# Shaping a helical minibinder against a DUF6984 protein

The target was a DUF6984 domain-containing protein from Stenotrophomonas, possibly a single domain of a longer chain.

Target sequence: MSDESRLHDHECRRFLDPEEKGLVTVLIDKAGQLNLPTGWLDRVQVIPLDDGGMGSLRFLPLMKRERRMGRQAAEVCFVDDDGVGVIVTLNLDEDDFPFELDVWKTNFQPLVHGLKVP

Starting minibinder, 90 residues: QRARELERRLREYERYYREAQRYIKQLQSRLRSLQALIEALSGSDDAELEAAEKEYQKTVRQYREAMFEKRQLQSEIEALKKELKKAKKQ

The two are predicted to dock like this:
Amino acid sequence: MSDESRLHDHECRRFLDPEEKGLVTVLIDKAGQLNLPTGWLDRVQVIPLDDGGMGSLRFLPLMKRERRMGRQAAEVCFVDDDGVGVIVTLNLDEDDFPFELDVWKTNFQPLVHGLKVP
Amino acid sequence: QRARELERRLREYERYYREAQRYIKQLQSRLRSLQALIEALSGSDDAELEAAEKEYQKTVRQYREAMFEKRQLQSEIEALKKELKKAKKQ
């Protein structure tokens, strides 16, 4: 498995959609101590990860820089439209900026319609 | 010297990554089996259902810890590859 196959460069990057913004807002609020620039949520771009359609995302830095994954900051759960539980985790880089949104549907199947705000 | 040390560390972390992936696959298989068991026990045996649900939650924790470790290793491997490129460029 190659990291490049999971992170597709320019073609895959996009802004968060409204449901993703809502979910990330909940996670940022639960984390409680992030020092994010004003407007970060609307400016950040993401690359979807190849996780079988569960919705995991890599957050790109606003300014290009070297990054390493750091700590898990927060998690939330919701129930997908098929009744299956989904666990969503916010992982930060070593500078405490969002690095990854890890989405795990517990039966390993794709999300029916996408992320929900719990 | 630096390039050789970076290559050694990269091989070591790549080995850890493969081991983590193997463990994760084992945990996925266990989670699927436990989910099926819980579904089969639904509405019938409180004690056996409770035990299966407890084991399921333990396995969920193990899976999440293993996935987090795998992603950390992946991040470290990416960083080492970039450092190796810089060391060879000199």

The site spanned several target strands and their adjoining loops, mixing nonpolar residues (Met69, Trp104, Phe108) with charged ones (Glu66, Arg68, Glu100, Asp102). The binder approached it with two helices. All structures and binding outcomes here were computed, not measured. Each variant was built from, and compared with, the best design so far, called the parent sequence.

## Variant 1: R32L

Binder Arg32, on helix 1, rested against target Phe108. With R32L, computed binding went up sharply, and this became the parent sequence. Leucine kept the contact, probably offering the aromatic ring a better nonpolar partner than a flexible, charged arginine.

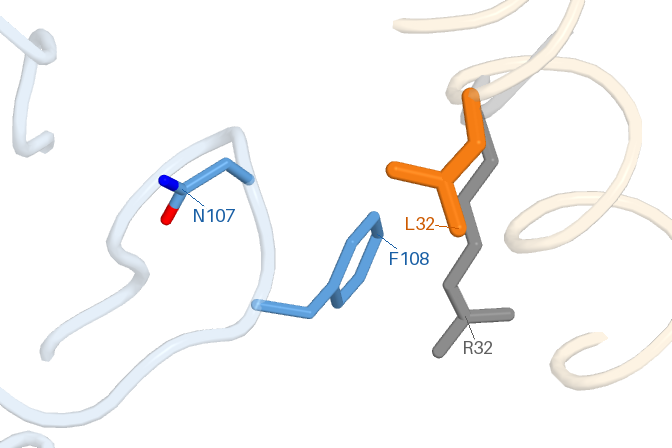
R32L near target Asn107 and Phe108, with the old side chain gray, the new one orange and target residues blue. In every panel, a dashed line is a polar contact in that particular model; the text goes by what most predictions agree on, which may be fewer bonds.

## Variant 2: K81L

K81L replaced a helix 2 lysine that had no stable target contact. The variant was predicted to bind far worse and was discarded. It could not be placed reliably on the target, which the contacts did not explain.

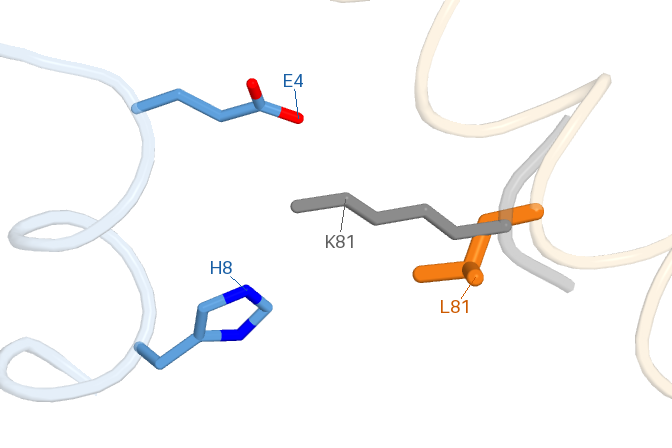
K81L laid onto the parent pose, with target Glu4 and His8.

## Variant 3: E76A and E78N

On binder helix 2, Glu76 formed a salt bridge with target Arg68 and lay near target Glu94, while Glu78 paired with target Arg58. Together, E76A and E78N underperformed in silico and were dropped. Neither new residue held a contact, and the pose shifted. Losing the charge pairs probably hurt, though neither mutation was tested alone.

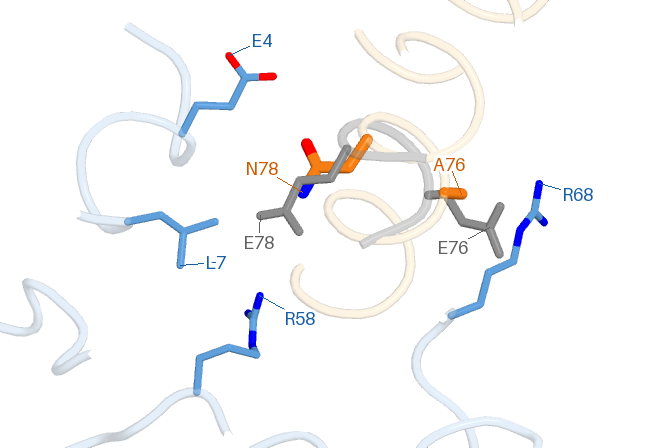
E76A and E78N with target Glu4, Leu7, Arg58 and Arg68.

## Variant 4: E14L and F68N

Binder Glu14, on helix 1, had no lasting target contact, whereas Phe68, on helix 2, lay against target Met69, Arg71, Gln72 and Asn91. Computed binding fell steeply with E14L and F68N, so neither was kept. No dependable pose emerged. Removing the well-surrounded ring was the likelier cause, but E14L could have contributed.

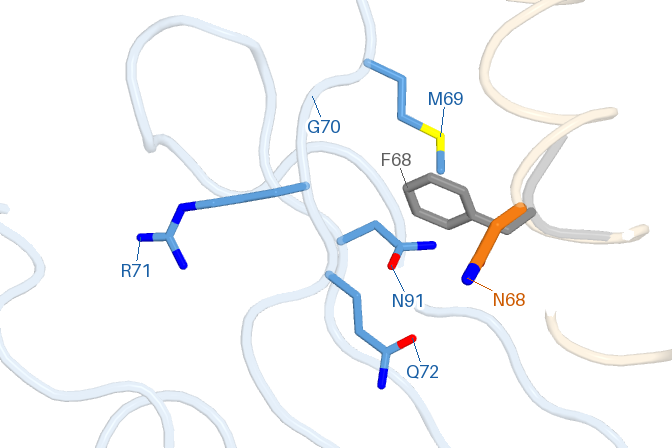
F68N laid onto the parent pose, with target Met69, Arg71, Gln72 and Asn91.

## Variant 5: K81Q

K81Q exchanged binder Lys81, which lacked a steady partner, for polar glutamine. Predicted binding was much weaker, and lysine stayed. The pose was again uncertain. Since leucine and glutamine both removed a positive charge, that charge may have mattered indirectly.

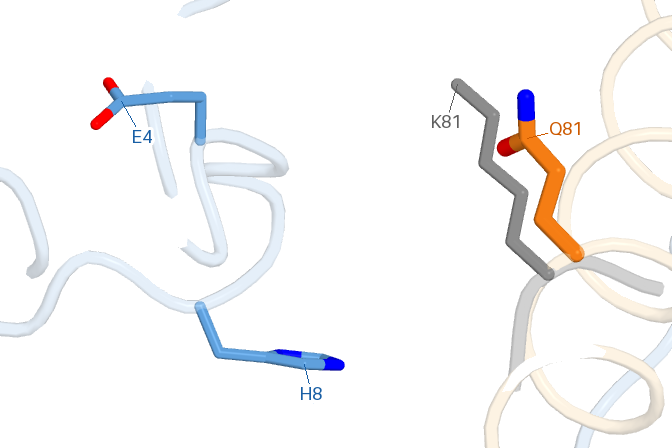
K81Q with target Glu4 and His8.

## Variant 6: Y63S

Binder Tyr63, on helix 2, touched target Trp104 and Phe108. Y63S was predicted to bind worse and was set aside. Serine reached only Trp104, and binder Leu32 also lost Phe108. Despite new contacts elsewhere, the large ring seemed important for holding this aromatic cluster together.

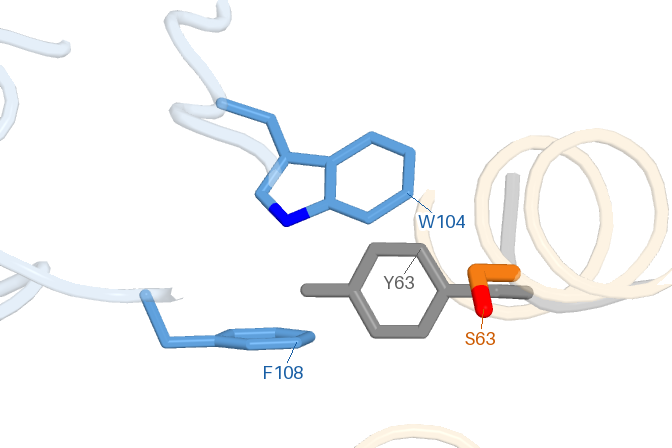
Y63S with target Trp104 and Phe108.

## Variant 7: L32F

L32F put an aromatic ring where binder Leu32 met target Phe108. It underperformed badly in silico, leaving leucine in place. The contact survived, so the cause was not obvious; perhaps the bulkier, stiffer ring fitted poorly.

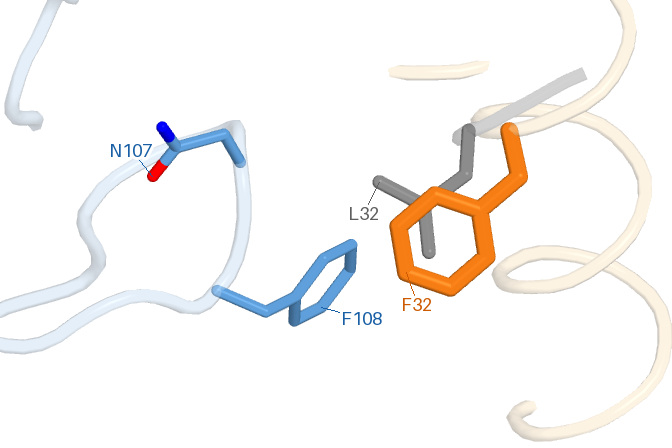
L32F with target Asn107 and Phe108.

## Variant 8: Y56F

Binder Tyr56, on helix 2, only grazed target Thr106. Y56F, which removed its hydroxyl, lowered computed binding and was not retained. Phenylalanine also grazed Thr106, while distant contacts rearranged, including losses at target Arg68 and Phe99. The hydroxyl may have helped seat the binder, but no local contact showed this.

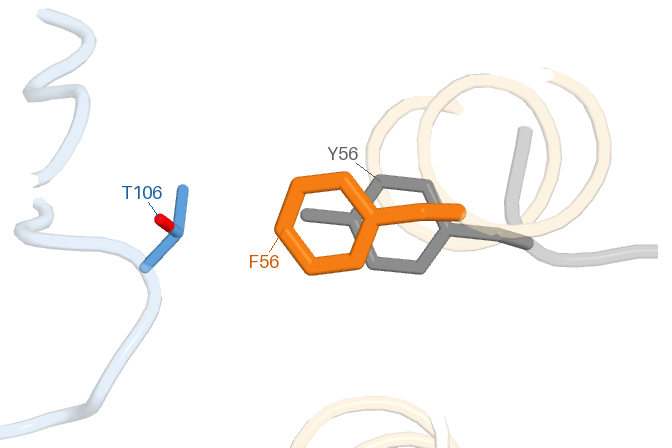
Y56F with target Thr106.

## Variant 9: F68H

F68H placed a smaller, more polar ring where binder Phe68 touched target Met69, Arg71, Gln72 and Asn91. The variant was predicted to bind much more weakly and was rejected. Histidine kept only Met69; binder Ser75 also lost Met69, and binder Arg64 lost target Ile87. Phenylalanine apparently anchored this stretch of helix.

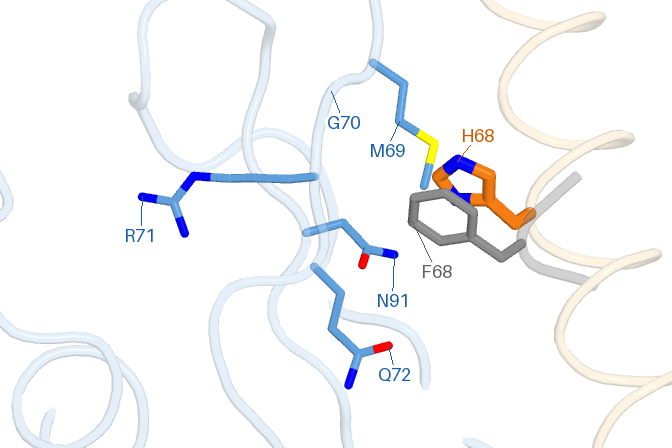
F68H with target Met69, Arg71, Gln72 and Asn91.

## Variant 10: A79V

Binder Ala79, on helix 2, sat against target Arg68. A79V outperformed the parent sequence in silico and replaced it. Valine touched target Glu66 as well, plausibly filling space along the nonpolar stems of these charged side chains. Binder Glu83 now lay near the like-charged Glu66.

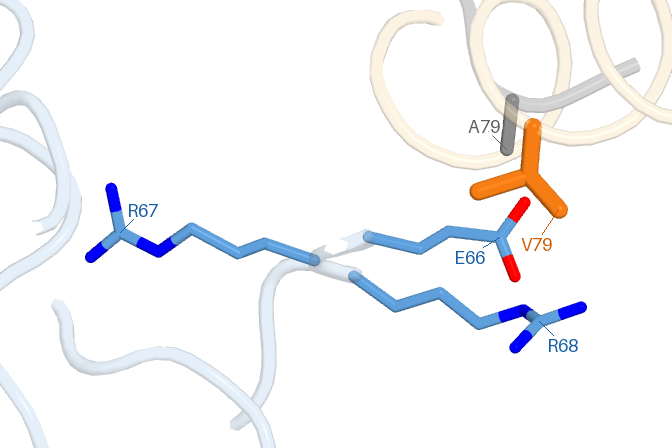
A79V with target Glu66, Arg67 and Arg68.

## Variant 11: Q28L and E83H

Binder Gln28, on helix 1, contacted target Phe108, and Glu83, on helix 2, faced target Glu66. Combining Q28L and E83H sent computed binding far down, and both were abandoned. Leucine still touched Phe108, and histidine hydrogen-bonded to Glu66. These reasonable-looking contacts neither explained the drop nor singled out a culprit.

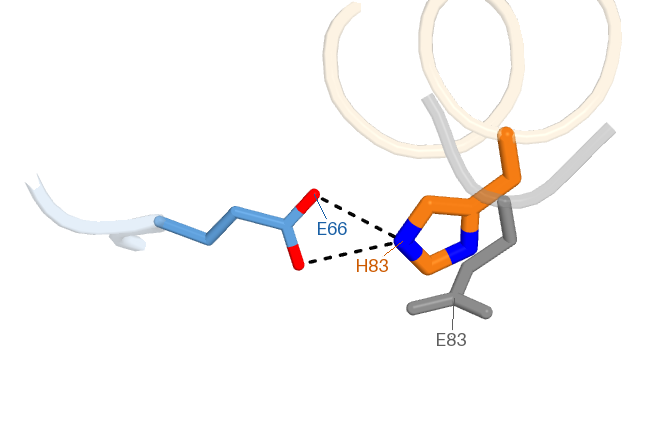
E83H with target Glu66.

## Variant 12: V79Y

V79Y enlarged binder Val79, which lay against target Glu66 and Arg68. Predicted binding weakened, so valine remained. Tyrosine touched only Arg68, and binder Ser75 lost its contact with that residue. Taken with alanine, this suggested room for a modest side chain but not a large ring.

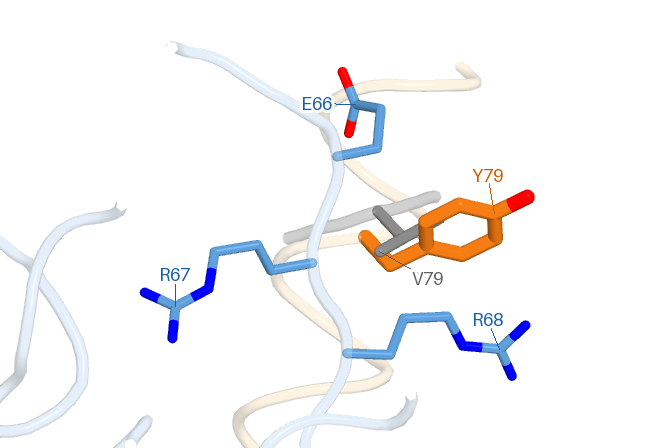
V79Y with target Glu66, Arg67 and Arg68.

## Variant 13: L31Q

Binder Leu31, on helix 1, nestled against target Trp104 and Phe108. L31Q was predicted to bind worse and went no further. Glutamine kept both contacts and hydrogen-bonded to the backbone of target Thr106, but that probably did not repay the cost of burying a polar amide.

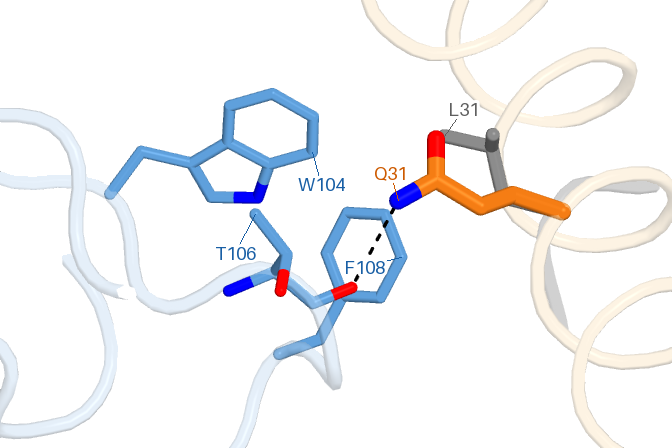
L31Q with target Trp104, Thr106 and Phe108.

## Variant 14: E83D

E83D shortened binder Glu83, the acid near target Glu66. Computed binding was essentially unchanged, and the parent sequence stood. Aspartate remained close to Glu66, presumably preserving any repulsion.

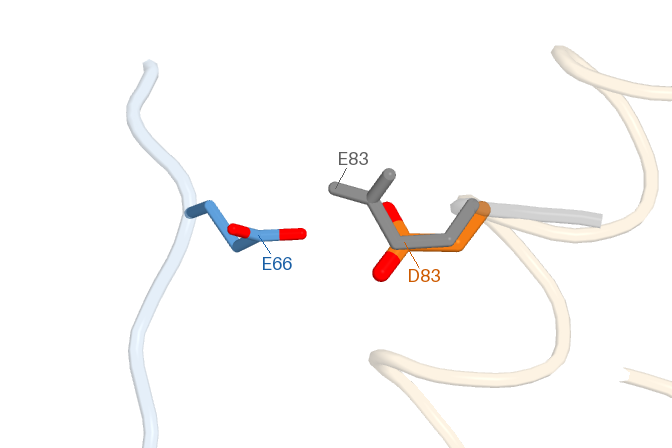
E83D with target Glu66.

## Variant 15: M67I and F68P

On binder helix 2, Met67 brushed target Asp102, while Phe68 met target Met69, Arg71, Gln72 and Asn91. M67I with F68P fared far worse in silico and was discarded. No convincing pose was found. Proline removed the aromatic ring and tends to disrupt helices, making it the main suspect, although M67I was not tested separately.

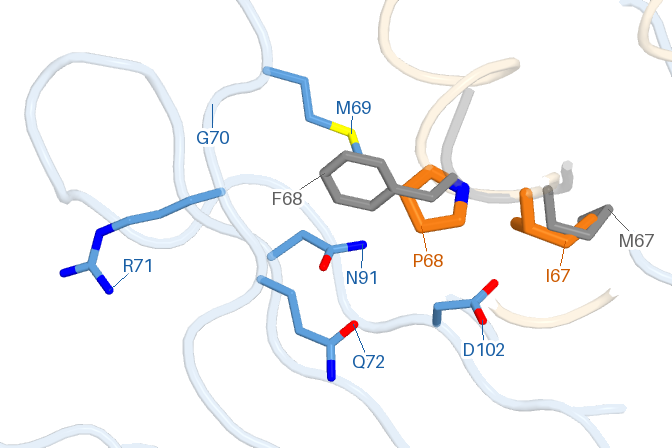
M67I and F68P laid onto the parent pose, with target Met69, Arg71, Gln72, Asn91 and Asp102.

## Variant 16: M67K and E83Q

Binder Met67 made only glancing contact with target Asp102, and binder Glu83 sat near target Glu66. With M67K and E83Q, the design was predicted to bind more tightly and became the parent sequence. Lysine formed a salt bridge with Asp102, while neutral glutamine removed the like-charge pairing and only skimmed target Glu66 and Arg68. Both changes plausibly improved charge matching, but their shares could not be separated.

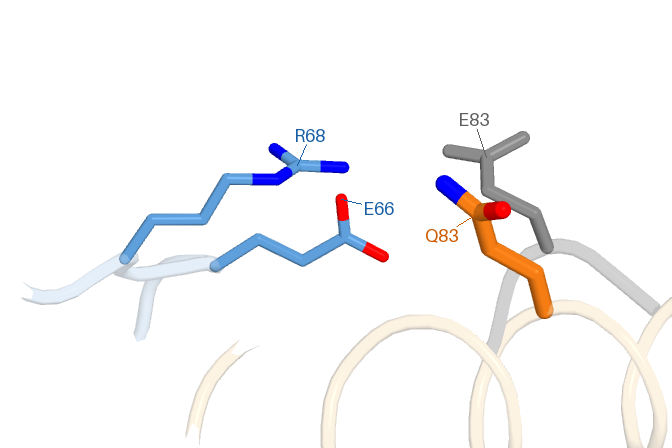
E83Q with target Glu66 and Arg68.

## Variant 17: Q72F

Binder Gln72, on helix 2, leaned on target Met69. Q72F brought computed binding down and was not adopted. Phenylalanine still touched Met69, but binder Lys67, Gln74 and Glu76 lost close packing with target Asp102, Glu4 and Arg68, respectively. The added bulk may have nudged the helix away.

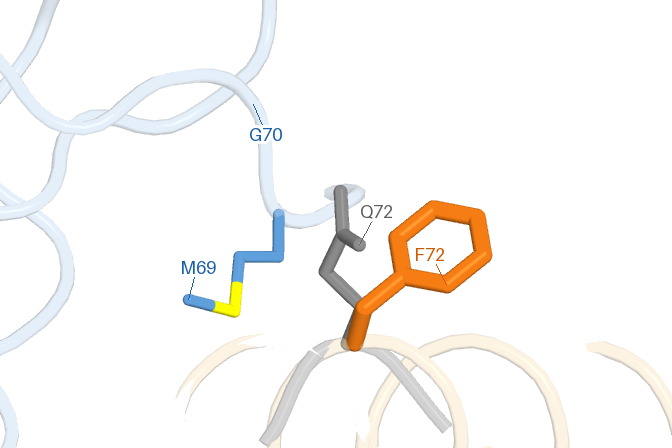
Q72F with target Met69 and Gly70.

## The final design

Variant 16 was best overall, carrying R32L, M67K, A79V and E83Q. It was predicted to bind far better than the starting design, with a confidently modelled interface.

Final sequence: QRARELERRLREYERYYREAQRYIKQLQSRLLSLQALIEALSGSDDAELEAAEKEYQKTVRQYREAKFEKRQLQSEIEVLKKQLKKAKKQ

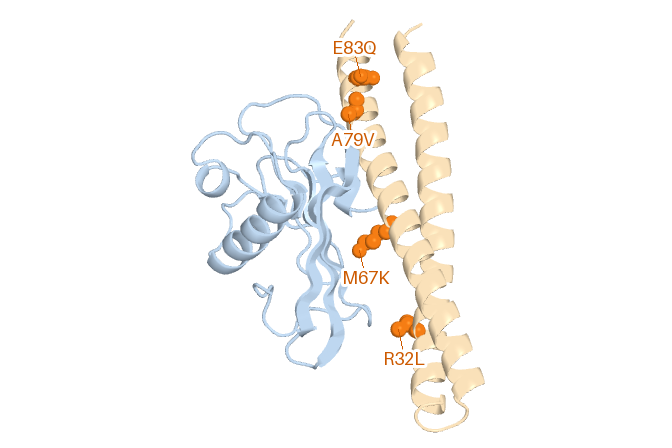
The final complex, with the target pale blue, the binder pale orange and side chains changed from the start as orange spheres.

## What the target wanted

The predictions favored a snug nonpolar cover for target Trp104 and Phe108, supplied by binder Leu31, Leu32 and Tyr63. Binder position 68 called for phenylalanine beside target Met69, and position 79 for a compact branched residue such as valine beside target Glu66 and Arg68.

Around these contacts, the predictions favored complementary charges. Binder Arg64, Lys67 and Arg71 faced an acidic patch including target Glu75, Glu100 and Asp102, while binder Glu76 and Glu78 paired with target Arg68 and Arg58. Neutral glutamine suited binder position 83, although that evidence, like the evidence for Lys67, Glu76 and Glu78, came from paired mutations.

The changes to avoid in the binder were aromatic bulk at 32, 72 or 79, a polar residue at 31, a small one at 63, and replacement of Phe68. The predictions also favored keeping Tyr56 and Lys81, a reminder that residues with little direct contact could still matter.